# A minibinder at the tryptophan site of acyl-homoserine-lactone synthase

A tryptophan on a strand marks this site on acyl-homoserine-lactone synthase from Pseudolabrys taiwanensis. Its indole ring offers both a broad flat face and a hydrogen-bond donor. Nearby lie an aspartate, a largely nonpolar loop and a helical stretch that mixes hydrophobic side chains with lysines.

The target sequence: MLDVHIITGANRHLYQRELDEHHQIRHRIYIEELRWPGLTPRSDDREYDQFDTNDTVYLLGLEAGRVVGGLRLMPTTGPHLIGDVFSRFAEQKGVPRAPDIAEWTRIFVVPERREEHTGSKIGSTVIASMIDYGLREGLSGISVLMNTFWLPKFLKYGWRVRPLGMPDVHEGEWLVAVLIDVTPEALAGIRHDRGLEHRSALVQRGPVRPFIPGASHVPAVA

The starting design, a helical minibinder of 63 residues: MSDKEKLKEEILELLRKDGFNGSDRMEELGYKAKKDGSKEEFDKFYRKLWKEYWRSLEEEENR

The two are predicted to dock like this:
């Protein structure tokens, strides 16, 4: 059974092994497989960047105690990828910056579990859990710099997706920055399109840290 | 028919059938163009299509 664990600065001490595993997986994908030229290889076979901080939220899919997929969320009110590195992709509409808007980066599924021939739903479960997390935390939106070919998939879910600027080629890939509305309809839409169960996969262990500082945390229905 | 003309026709057919951003086939065409050495031609056409799509989004916002 796949559970999606919420990991923040408050509870990361419970997930040291899983976080380390996810950094190894990021190395396998982004350094070894994709060979992203903007990343500096480390000698310890882990990949980090400047946005792996105490303010980072990780949503990690665990199955039988092993990391099988995940993604990363950051506050848009502080350092983040679009605002600090790729603001040219939000030139037309501006970089979204608000306490209730998070930035999504580093979506992955471990290579051996990818869906190309198996019908695996790890990726869609993690993405649905991001929307579920956003609803729980009171987010209005999630921004992401993504390959443009994700846009048809998101529109098929019935999501409202607003490009922040014209796409452009960056290192051989077509990228676009978008803002995704966080709504109950968005969650229902991806669950319906991907054949996901109507129950939350989110797991919260240990101390709770709200995404929005000072906000009341409303527990999701399990 | 040249490879450029074939690529252009495939893109135009997808627009007519599925619209610019409603089709997974556009991703497949981009991948094929990369393997066939036609990436520069695909990117040129794709940029023009995005300019048209962007214009339609601006028209929608102004209503």
């Amino acid at each position: 059974m796949l559970d999606v664990h919420i990991i923040t600065g408050a509870n990361r001490h419970l997930y040291q092994r899983e976080l380390d595993e996810h950094h190894q997986i990021r190395h396998r994908i982004y350094i070894e497989e994709l060979r992203w030229p903007g990343l500096t290889p480390r000698s310890d076979d882990r990949e980090y960047d400047q946005f792996d901080t105490n303010d980072t939220v990780y949503l990690l899919g665990l199955e039988a105690g092993r990391v099988v997929g995940g993604l990363r969320l950051m506050p848009t009110t502080g350092p983040h990828l679009i605002g600090d590195v790729f603001s040219r992709f939000a030139e037309q509409k501006g970089v979204p910056r608000a306490p209730d808007i998070a930035e999504w980066t580093r979506i992955f599924v471990v290579p051996e579990r990818r869906e190309e021939h198996t019908g695996s739903k790890i990726g869609s479960t993690v993405i649905a859990s991001m929307i579920d997390y956003g609803l729980r935390e009171g987010l209005s939106g999630i921004s992401v710099l993504m390959n443009t070919f994700w846009l048809p998939k998101f529109l098929k879910y019935g999501w409202r997706v607003r490009p922040l600027g014209m796409p452009d080629v960056h290192e051989g890939e077509w990228l676009v920055a978008v803002l995704i509305d966080v709504t109950p309809e968005a969650l229902a839409g991806i669950r319906h399109d991907r054949g996901l169960e109507h129950r939350s996969a989110l797991v919260q262990r240990g101390p709770v840290r709200p995404f929005i500082p000072g906000a009341s945390h409303v527990p999701a229905v399990a | 028919m040249s490879d450029k003309e074939k690529l252009k026709e495939e893109i135009l057919e997808l627009l007519r059938k599925d619209g610019f951003n409603g089709s997974d086939r556009m991703e497949e065409l981009g991948y094929k163009a990369k393997k066939d050495g036609s990436k520069e031609e695909f990117d040129k056409f794709y940029r023009k299509l995005w300019k048209e799509y962007w214009r339609s989004l601006e028209e929608e916002e102004n209503r």

All structures and binding effects here are computed, and only experiments could confirm them. Each mutant is made from, and compared with, the parent sequence, meaning the best design so far. Swaps always refer to the binder.

## The binder's periphery and loop

Q: Binder Glu13, in the first helix, and Tyr31, in the second, make no steady contact with the target. What does E13K+Y31K do?

A: Predicted binding is stronger, and both swaps enter the parent sequence. Neither lysine settles against the target, so contacts do not explain the gain. A change in overall charge or helix stability might, but neither swap can be credited alone.

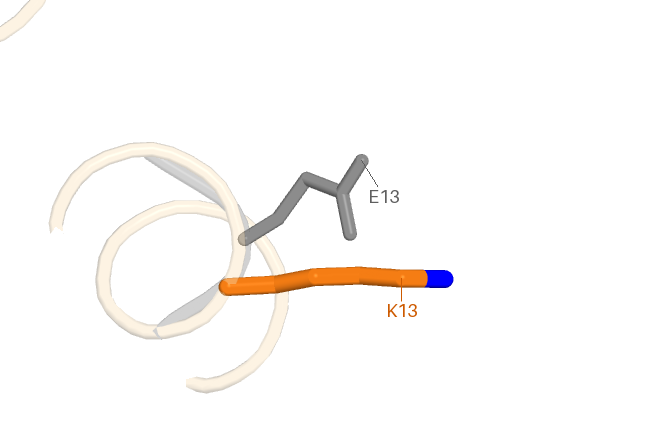
The E13K swap, old side chain in gray and new in orange, with no target residue (blue in other close-ups) near enough to draw. These views use one predicted model apiece and draw its polar contacts as dashes; a bond that most other predictions lack is treated as absent in the text.

Q: Ser23, in a binder loop, only grazes the target's Pro152. What happens when S23G removes its side chain?

A: The mutant scores below the parent sequence. Gly23 brushes target Phe149 and Pro152, so the contacts hardly change. Glycine allows more backbone motion, which may be a cost in this version of the loop.

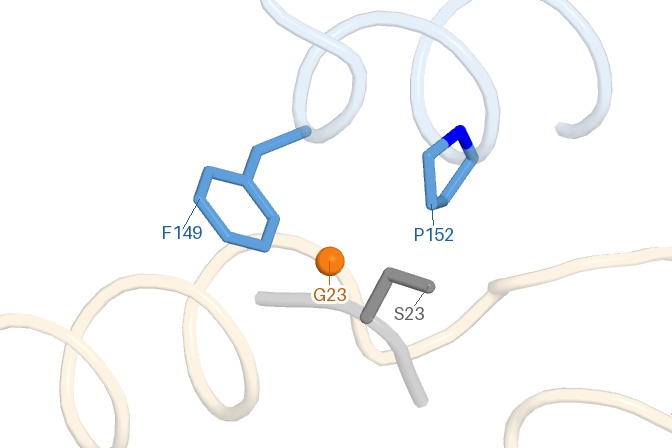
S23G beside target Phe149 and Pro152.

## Along the binder's third helix

Q: Binder Arg47 forms a salt bridge with target Asp168 and lies against Trp174, the site's tryptophan. Binder Tyr53 rests on target Leu151. How does R47Y+Y53F fare?

A: It scores far below the parent sequence, and no reliable bound arrangement emerges. Arginine can pair with an acid while laying its chain along an aromatic ring, whereas tyrosine supplies no positive charge. That is a plausible cause, though the hydroxyl lost at position 53 could also matter.

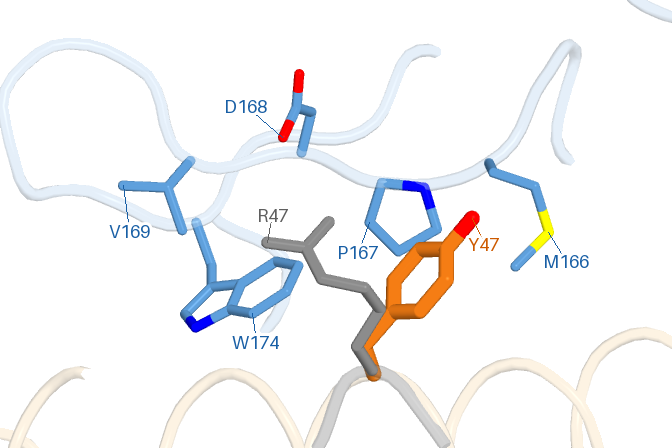
R47Y with target Met166, Pro167, Asp168, Val169 and Trp174.

Q: In the parent sequence, binder Lys51 makes only glancing contact with Met166 in the target's loop. What follows from K51I?

A: Predicted binding is much weaker. Yet Ile51 does sit against Met166, and binder Phe20 and Trp50 gain contact with target Pro152 and Val176, respectively. These contacts leave the drop unexplained. Perhaps the beta-branched isoleucine suits the helix less well, or the lysine's charge is useful.

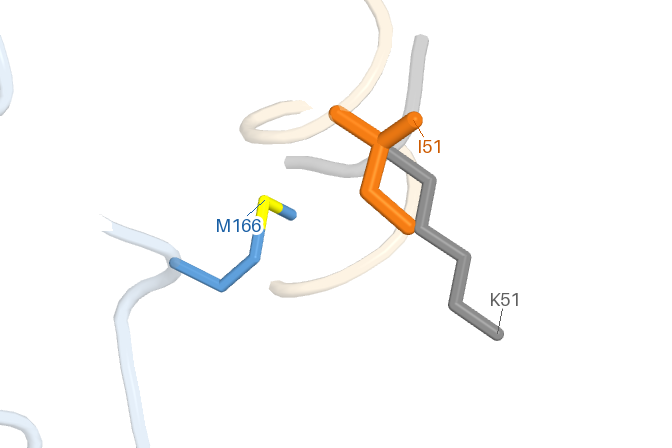
K51I next to target Met166.

Q: Binder Phe42 touches target Phe149, Tyr53 meets target Leu151, and Glu61 forms a salt bridge with target Lys93. Where does F42Y+Y53L+E61L land?

A: Far below the parent sequence, with the binder's placement left uncertain. Leucine cannot pair with Lys93, position 53 loses its ring, and position 42 gains a polar hydroxyl. Any of these could contribute.

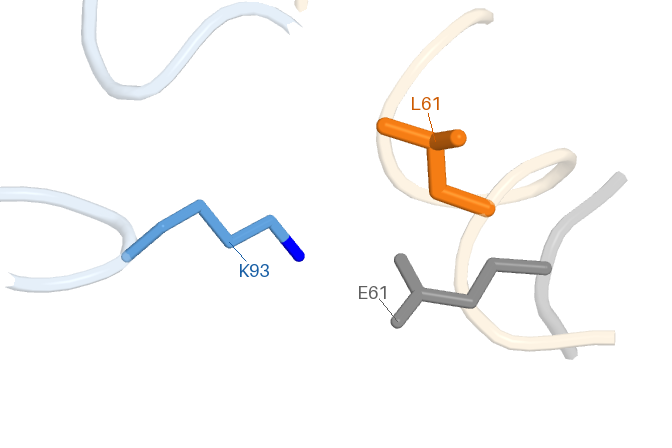
E61L next to target Lys93.

## Around the target's Thr148, Phe149 and Lys153

Q: Glu27, in the binder's second helix, leans on target Phe149 and forms a salt bridge with Lys153, while binder Tyr53 lies on target Leu151. What is the effect of E27M+Y53F?

A: The pair is predicted to be very harmful. Met27 still reaches Phe149 but has no charge to offer, and Phe53 makes no lasting contact. Binder Asp24 also loses its bridge to Lys153, and binder Met26 and Trp50 come off target Phe149 and Thr148, respectively. Stripping Lys153 of its acidic partners is a likely cost, although it cannot be separated from the change at position 53.

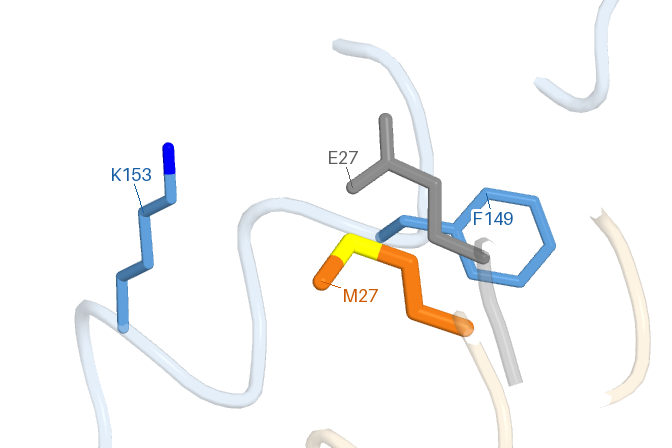
E27M with target Phe149 and Lys153.

Q: Binder Tyr46 hydrogen-bonds to target Thr148 and nestles among Thr148, Phe149 and Trp174. What if it changes together with Glu27, the partner of target Lys153, in E27L+Y46H?

A: Predicted binding weakens sharply. The binder shifts position, and its Trp50 picks up target Val176. His46 keeps the hydrogen bond and the aromatic neighbours but no longer presses against Thr148. Leu27 touches Phe149, while Lys153 again loses its bridges to binder positions 24 and 27. The missing charge pairs and the smaller ring may both be responsible.

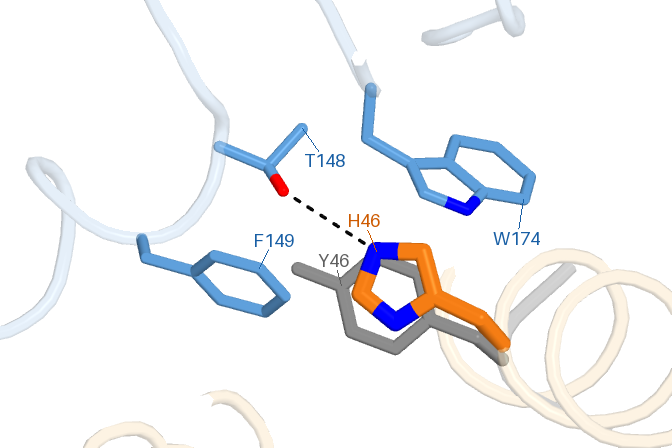
Y46H among target Thr148, Phe149 and Trp174.

Q: Y46E alone replaces the ring lying among target Thr148, Phe149 and Trp174 with an acid that can accept hydrogen bonds. How does it compare?

A: This mutant scores far below the parent sequence and yields no dependable model of the complex. A carboxylate is probably costly to bury beside aromatic rings, and it cannot reproduce tyrosine's flat surface.

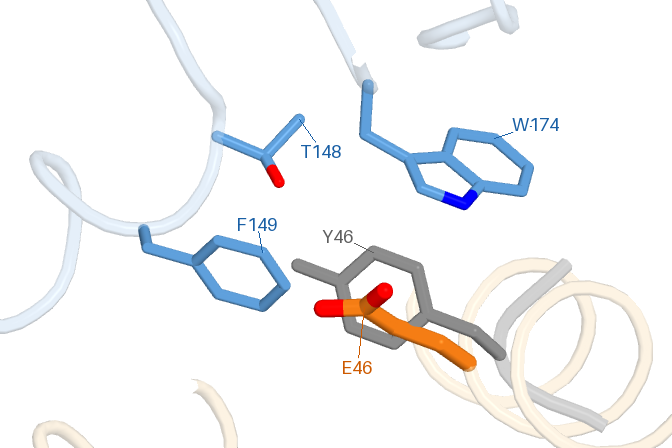
Y46E laid onto the earlier design's pose, with target Thr148, Phe149 and Trp174.

Q: And Y46L, which offers those same target residues a hydrophobic side chain?

A: It too is predicted to be very harmful, and the binder cannot be placed with confidence. Hydrophobicity alone seems insufficient here, which suggests that the ring's shape and reach matter.

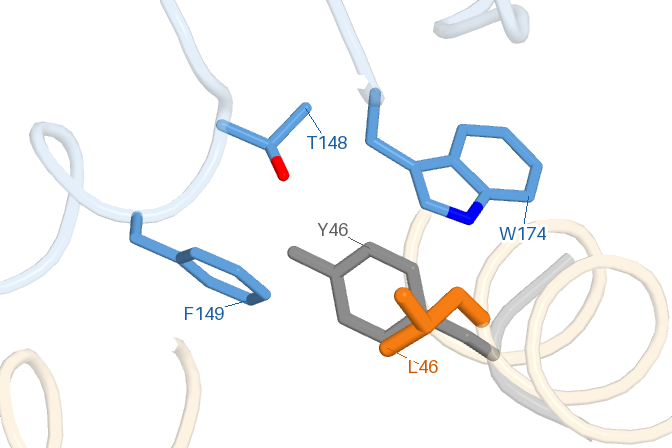
Y46L with target Thr148, Phe149 and Trp174.

Q: Gly30, in the binder's second helix, has no stable contact with the target. What comes of G30L?

A: Predicted binding is stronger, and Leu30 joins the parent sequence. It lies against target Phe149, taking over from binder Met26 and Glu27. Binder Phe20 gains contact with target Leu151, and binder Asp24 moves its salt bridge from target Lys153 to Lys156. Leucine probably fills space beside the phenyl ring, and it also favors a helix more than glycine does.

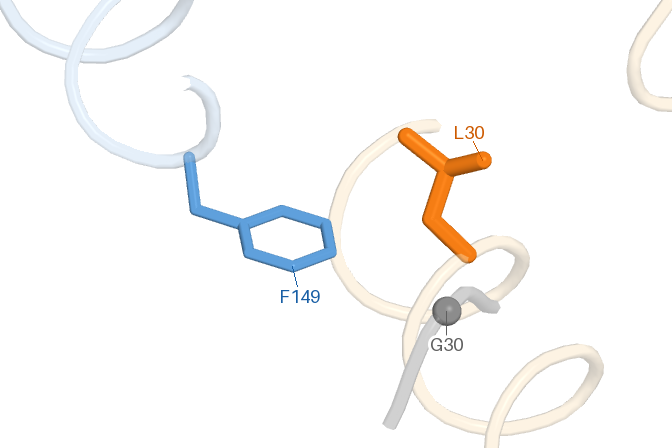
G30L beside target Phe149, with the old binder laid onto the new pose.

## Between the target's helical stretch and Trp174

Q: Binder Tyr46 now sits against target Thr148 and Trp174, still hydrogen-bonded to Thr148. What does Y46F do by removing only the hydroxyl?

A: The mutant falls far below the parent sequence. Phe46 keeps the ring's contacts, but the hydrogen bond is gone and binder Trp50 loses touch with Thr148. In this background, the hydroxyl appears to help seat the helix.

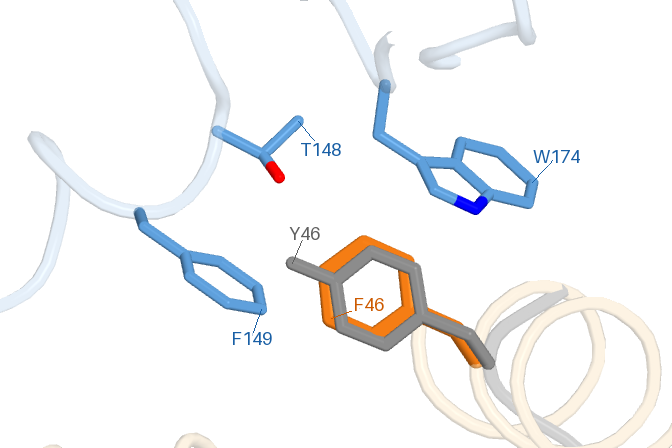
Y46F among target Thr148, Phe149 and Trp174.

Q: Binder Asn21 skims target Leu155, and binder Arg47 still engages target Asp168 and Trp174. How does N21L+R47Y turn out?

A: Predicted binding is much weaker. Leu21 only brushes target Leu151, Pro152 and Leu155. Tyr47 meets target Met166, Pro167 and Trp174 but forms no salt bridge. The binder shifts, bringing its Lys51 onto Met166 while its Phe20, Leu30 and Lys39 leave target Leu151, Phe149 and Gly172, respectively. The new packing apparently fails to repay these losses, though neither swap is tested alone.

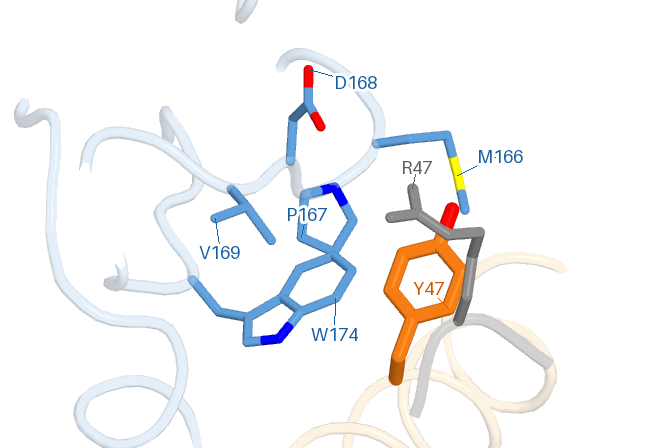
R47Y near target Met166, Pro167, Asp168, Val169 and Trp174.

Q: Binder Lys34 rests on target Phe149, Arg47 pairs with target Asp168, and Tyr53 covers target Leu151. What about K34R+R47E+Y53M?

A: The combination is predicted to be very harmful. Arg34 stays on Phe149, but Glu47 scarcely reaches target Trp174 and Met53 finds no steady partner. Binder Trp50 leaves target Pro163, although binder Phe20 gains target Leu155 and binder Lys39 hydrogen-bonds to the backbone of target Gly172. Replacing a salt bridge with like charges near Asp168 is a reasonable suspect among the three swaps.

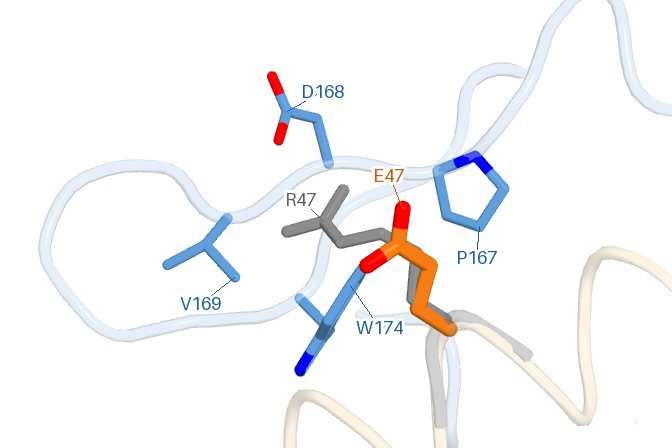
R47E with target Pro167, Asp168, Val169 and Trp174.

Q: Binder loop residues Ser23 and Gly37 have no steady target contact at this point, while Tyr46 hydrogen-bonds to target Thr148 and touches Trp174. What is the result of S23G+G37L+Y46F?

A: It scores above the parent sequence, and all three swaps are kept. Gly23 just grazes target Lys156, Leu37 has no steady contact, and Phe46 lies against Thr148 and Trp174 without the hydrogen bond. Binder Lys39 and Trp50 lose target Gly172 and Thr148, respectively, so the contacts do not account for the gain.

S23G and Y46F each score below their parent sequence when made alone. Leu37 might alter the binder's own fold in a way that accommodates them, but it is never tested separately, so the credit belongs to the combination.

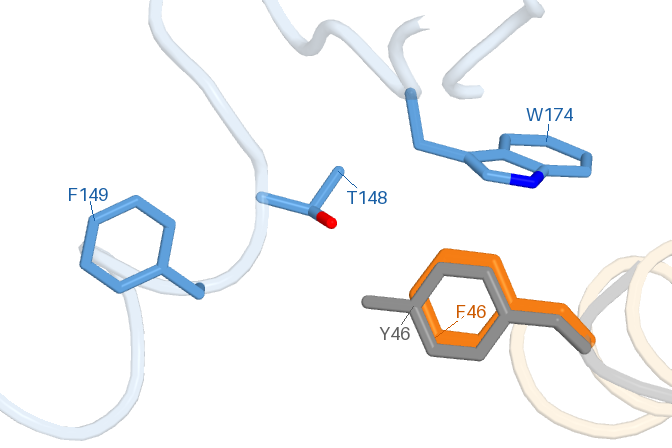
Y46F beside target Thr148, Phe149 and Trp174.

Q: Binder Asn21 now rests on target Leu155, Arg47 holds target Asp168 and Trp174, and Trp50 spans target Leu151, Pro163 and Pro167. How does N21Y+R47Y+W50L compare?

A: It scores far below the parent sequence, with no trustworthy placement on the target. Leucine probably cannot cover the surface that the indole spans, and tyrosine again removes the charge at position 47. The share due to each swap is unknown.

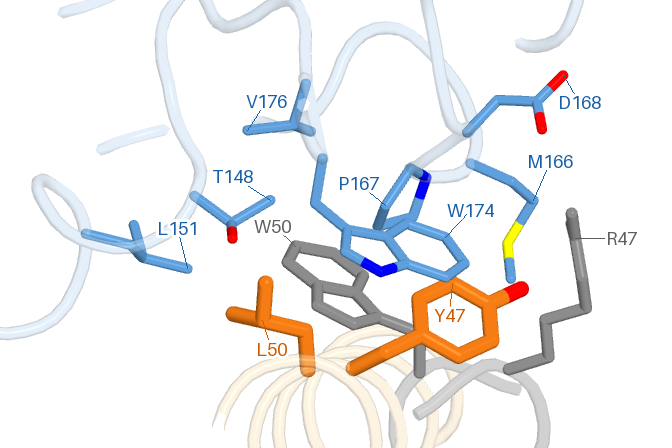
W50L and R47Y with target residues including Leu151, Pro167, Asp168 and Trp174.

Q: Binder Glu27 pairs with target Lys153, and binder Tyr53 remains on target Leu151. What happens with E27R+Y53S?

A: Predicted binding is far weaker, and the bound structure is too uncertain to read contacts from. Arginine would face a like charge, and serine is probably too short to reach Leu151. Either could explain the drop.

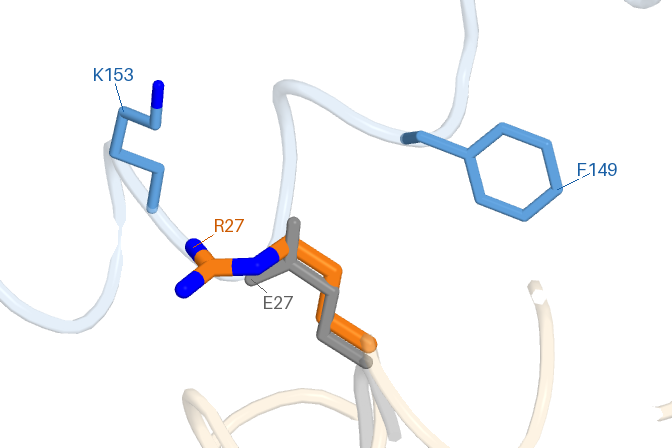
E27R with target Phe149 and Lys153.

## The whole interface

The best design carries E13K+S23G+G30L+Y31K+G37L+Y46F. It scores far above the starting design, and its interface is predicted with confidence.

Its sequence: MSDKEKLKEEILKLLRKDGFNGGDRMEELLKKAKKDLSKEEFDKFFRKLWKEYWRSLEEEENR

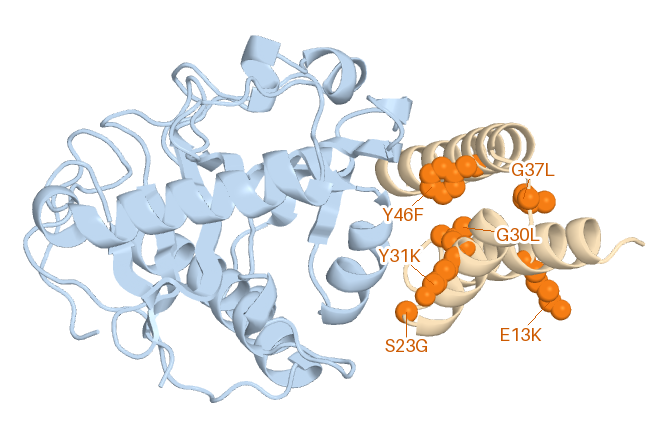
The final complex, target in pale blue and binder in pale orange, with side chains that differ from the start as orange spheres.

The predictions favor a third helix that lays large aromatic side chains across the target's nonpolar surface. Binder Trp50 covers target Leu151, Pro163 and Pro167, and binder Tyr53 adds to the cover on Leu151. Binder Trp54 reaches target Gln92, Lys93 and the stretch from Pro163 to Met166, with binder Leu57 also on Pro163. Position 46 does best with a six-membered ring: tyrosine, or phenylalanine in the company of Gly23 and Leu37. In the second helix, leucine is favored over glycine at position 30, and in the preceding loop Phe20 and Asn21 meet target Leu151 and Leu155.

Complementary charges surround this core. Binder Arg47 pairs with target Asp168 and lies on Trp174, to which binder Asp43 hydrogen-bonds. Binder Asp24, Glu27 and Glu61 pair with target Lys156, Lys153 and Lys93, respectively. The roles of binder positions 20, 24, 43, 54 and 57 rest on modelled contacts alone, since no mutant changes them.

The predictions disfavor glutamate or leucine at position 46 and isoleucine at 51. They also disfavor every combination tried that removes or reverses the charge at 27, 47 or 61, or replaces Trp50 or Tyr53. What they favor is keeping these rings and charge pairs, and judging each further swap in the sequence that will carry it.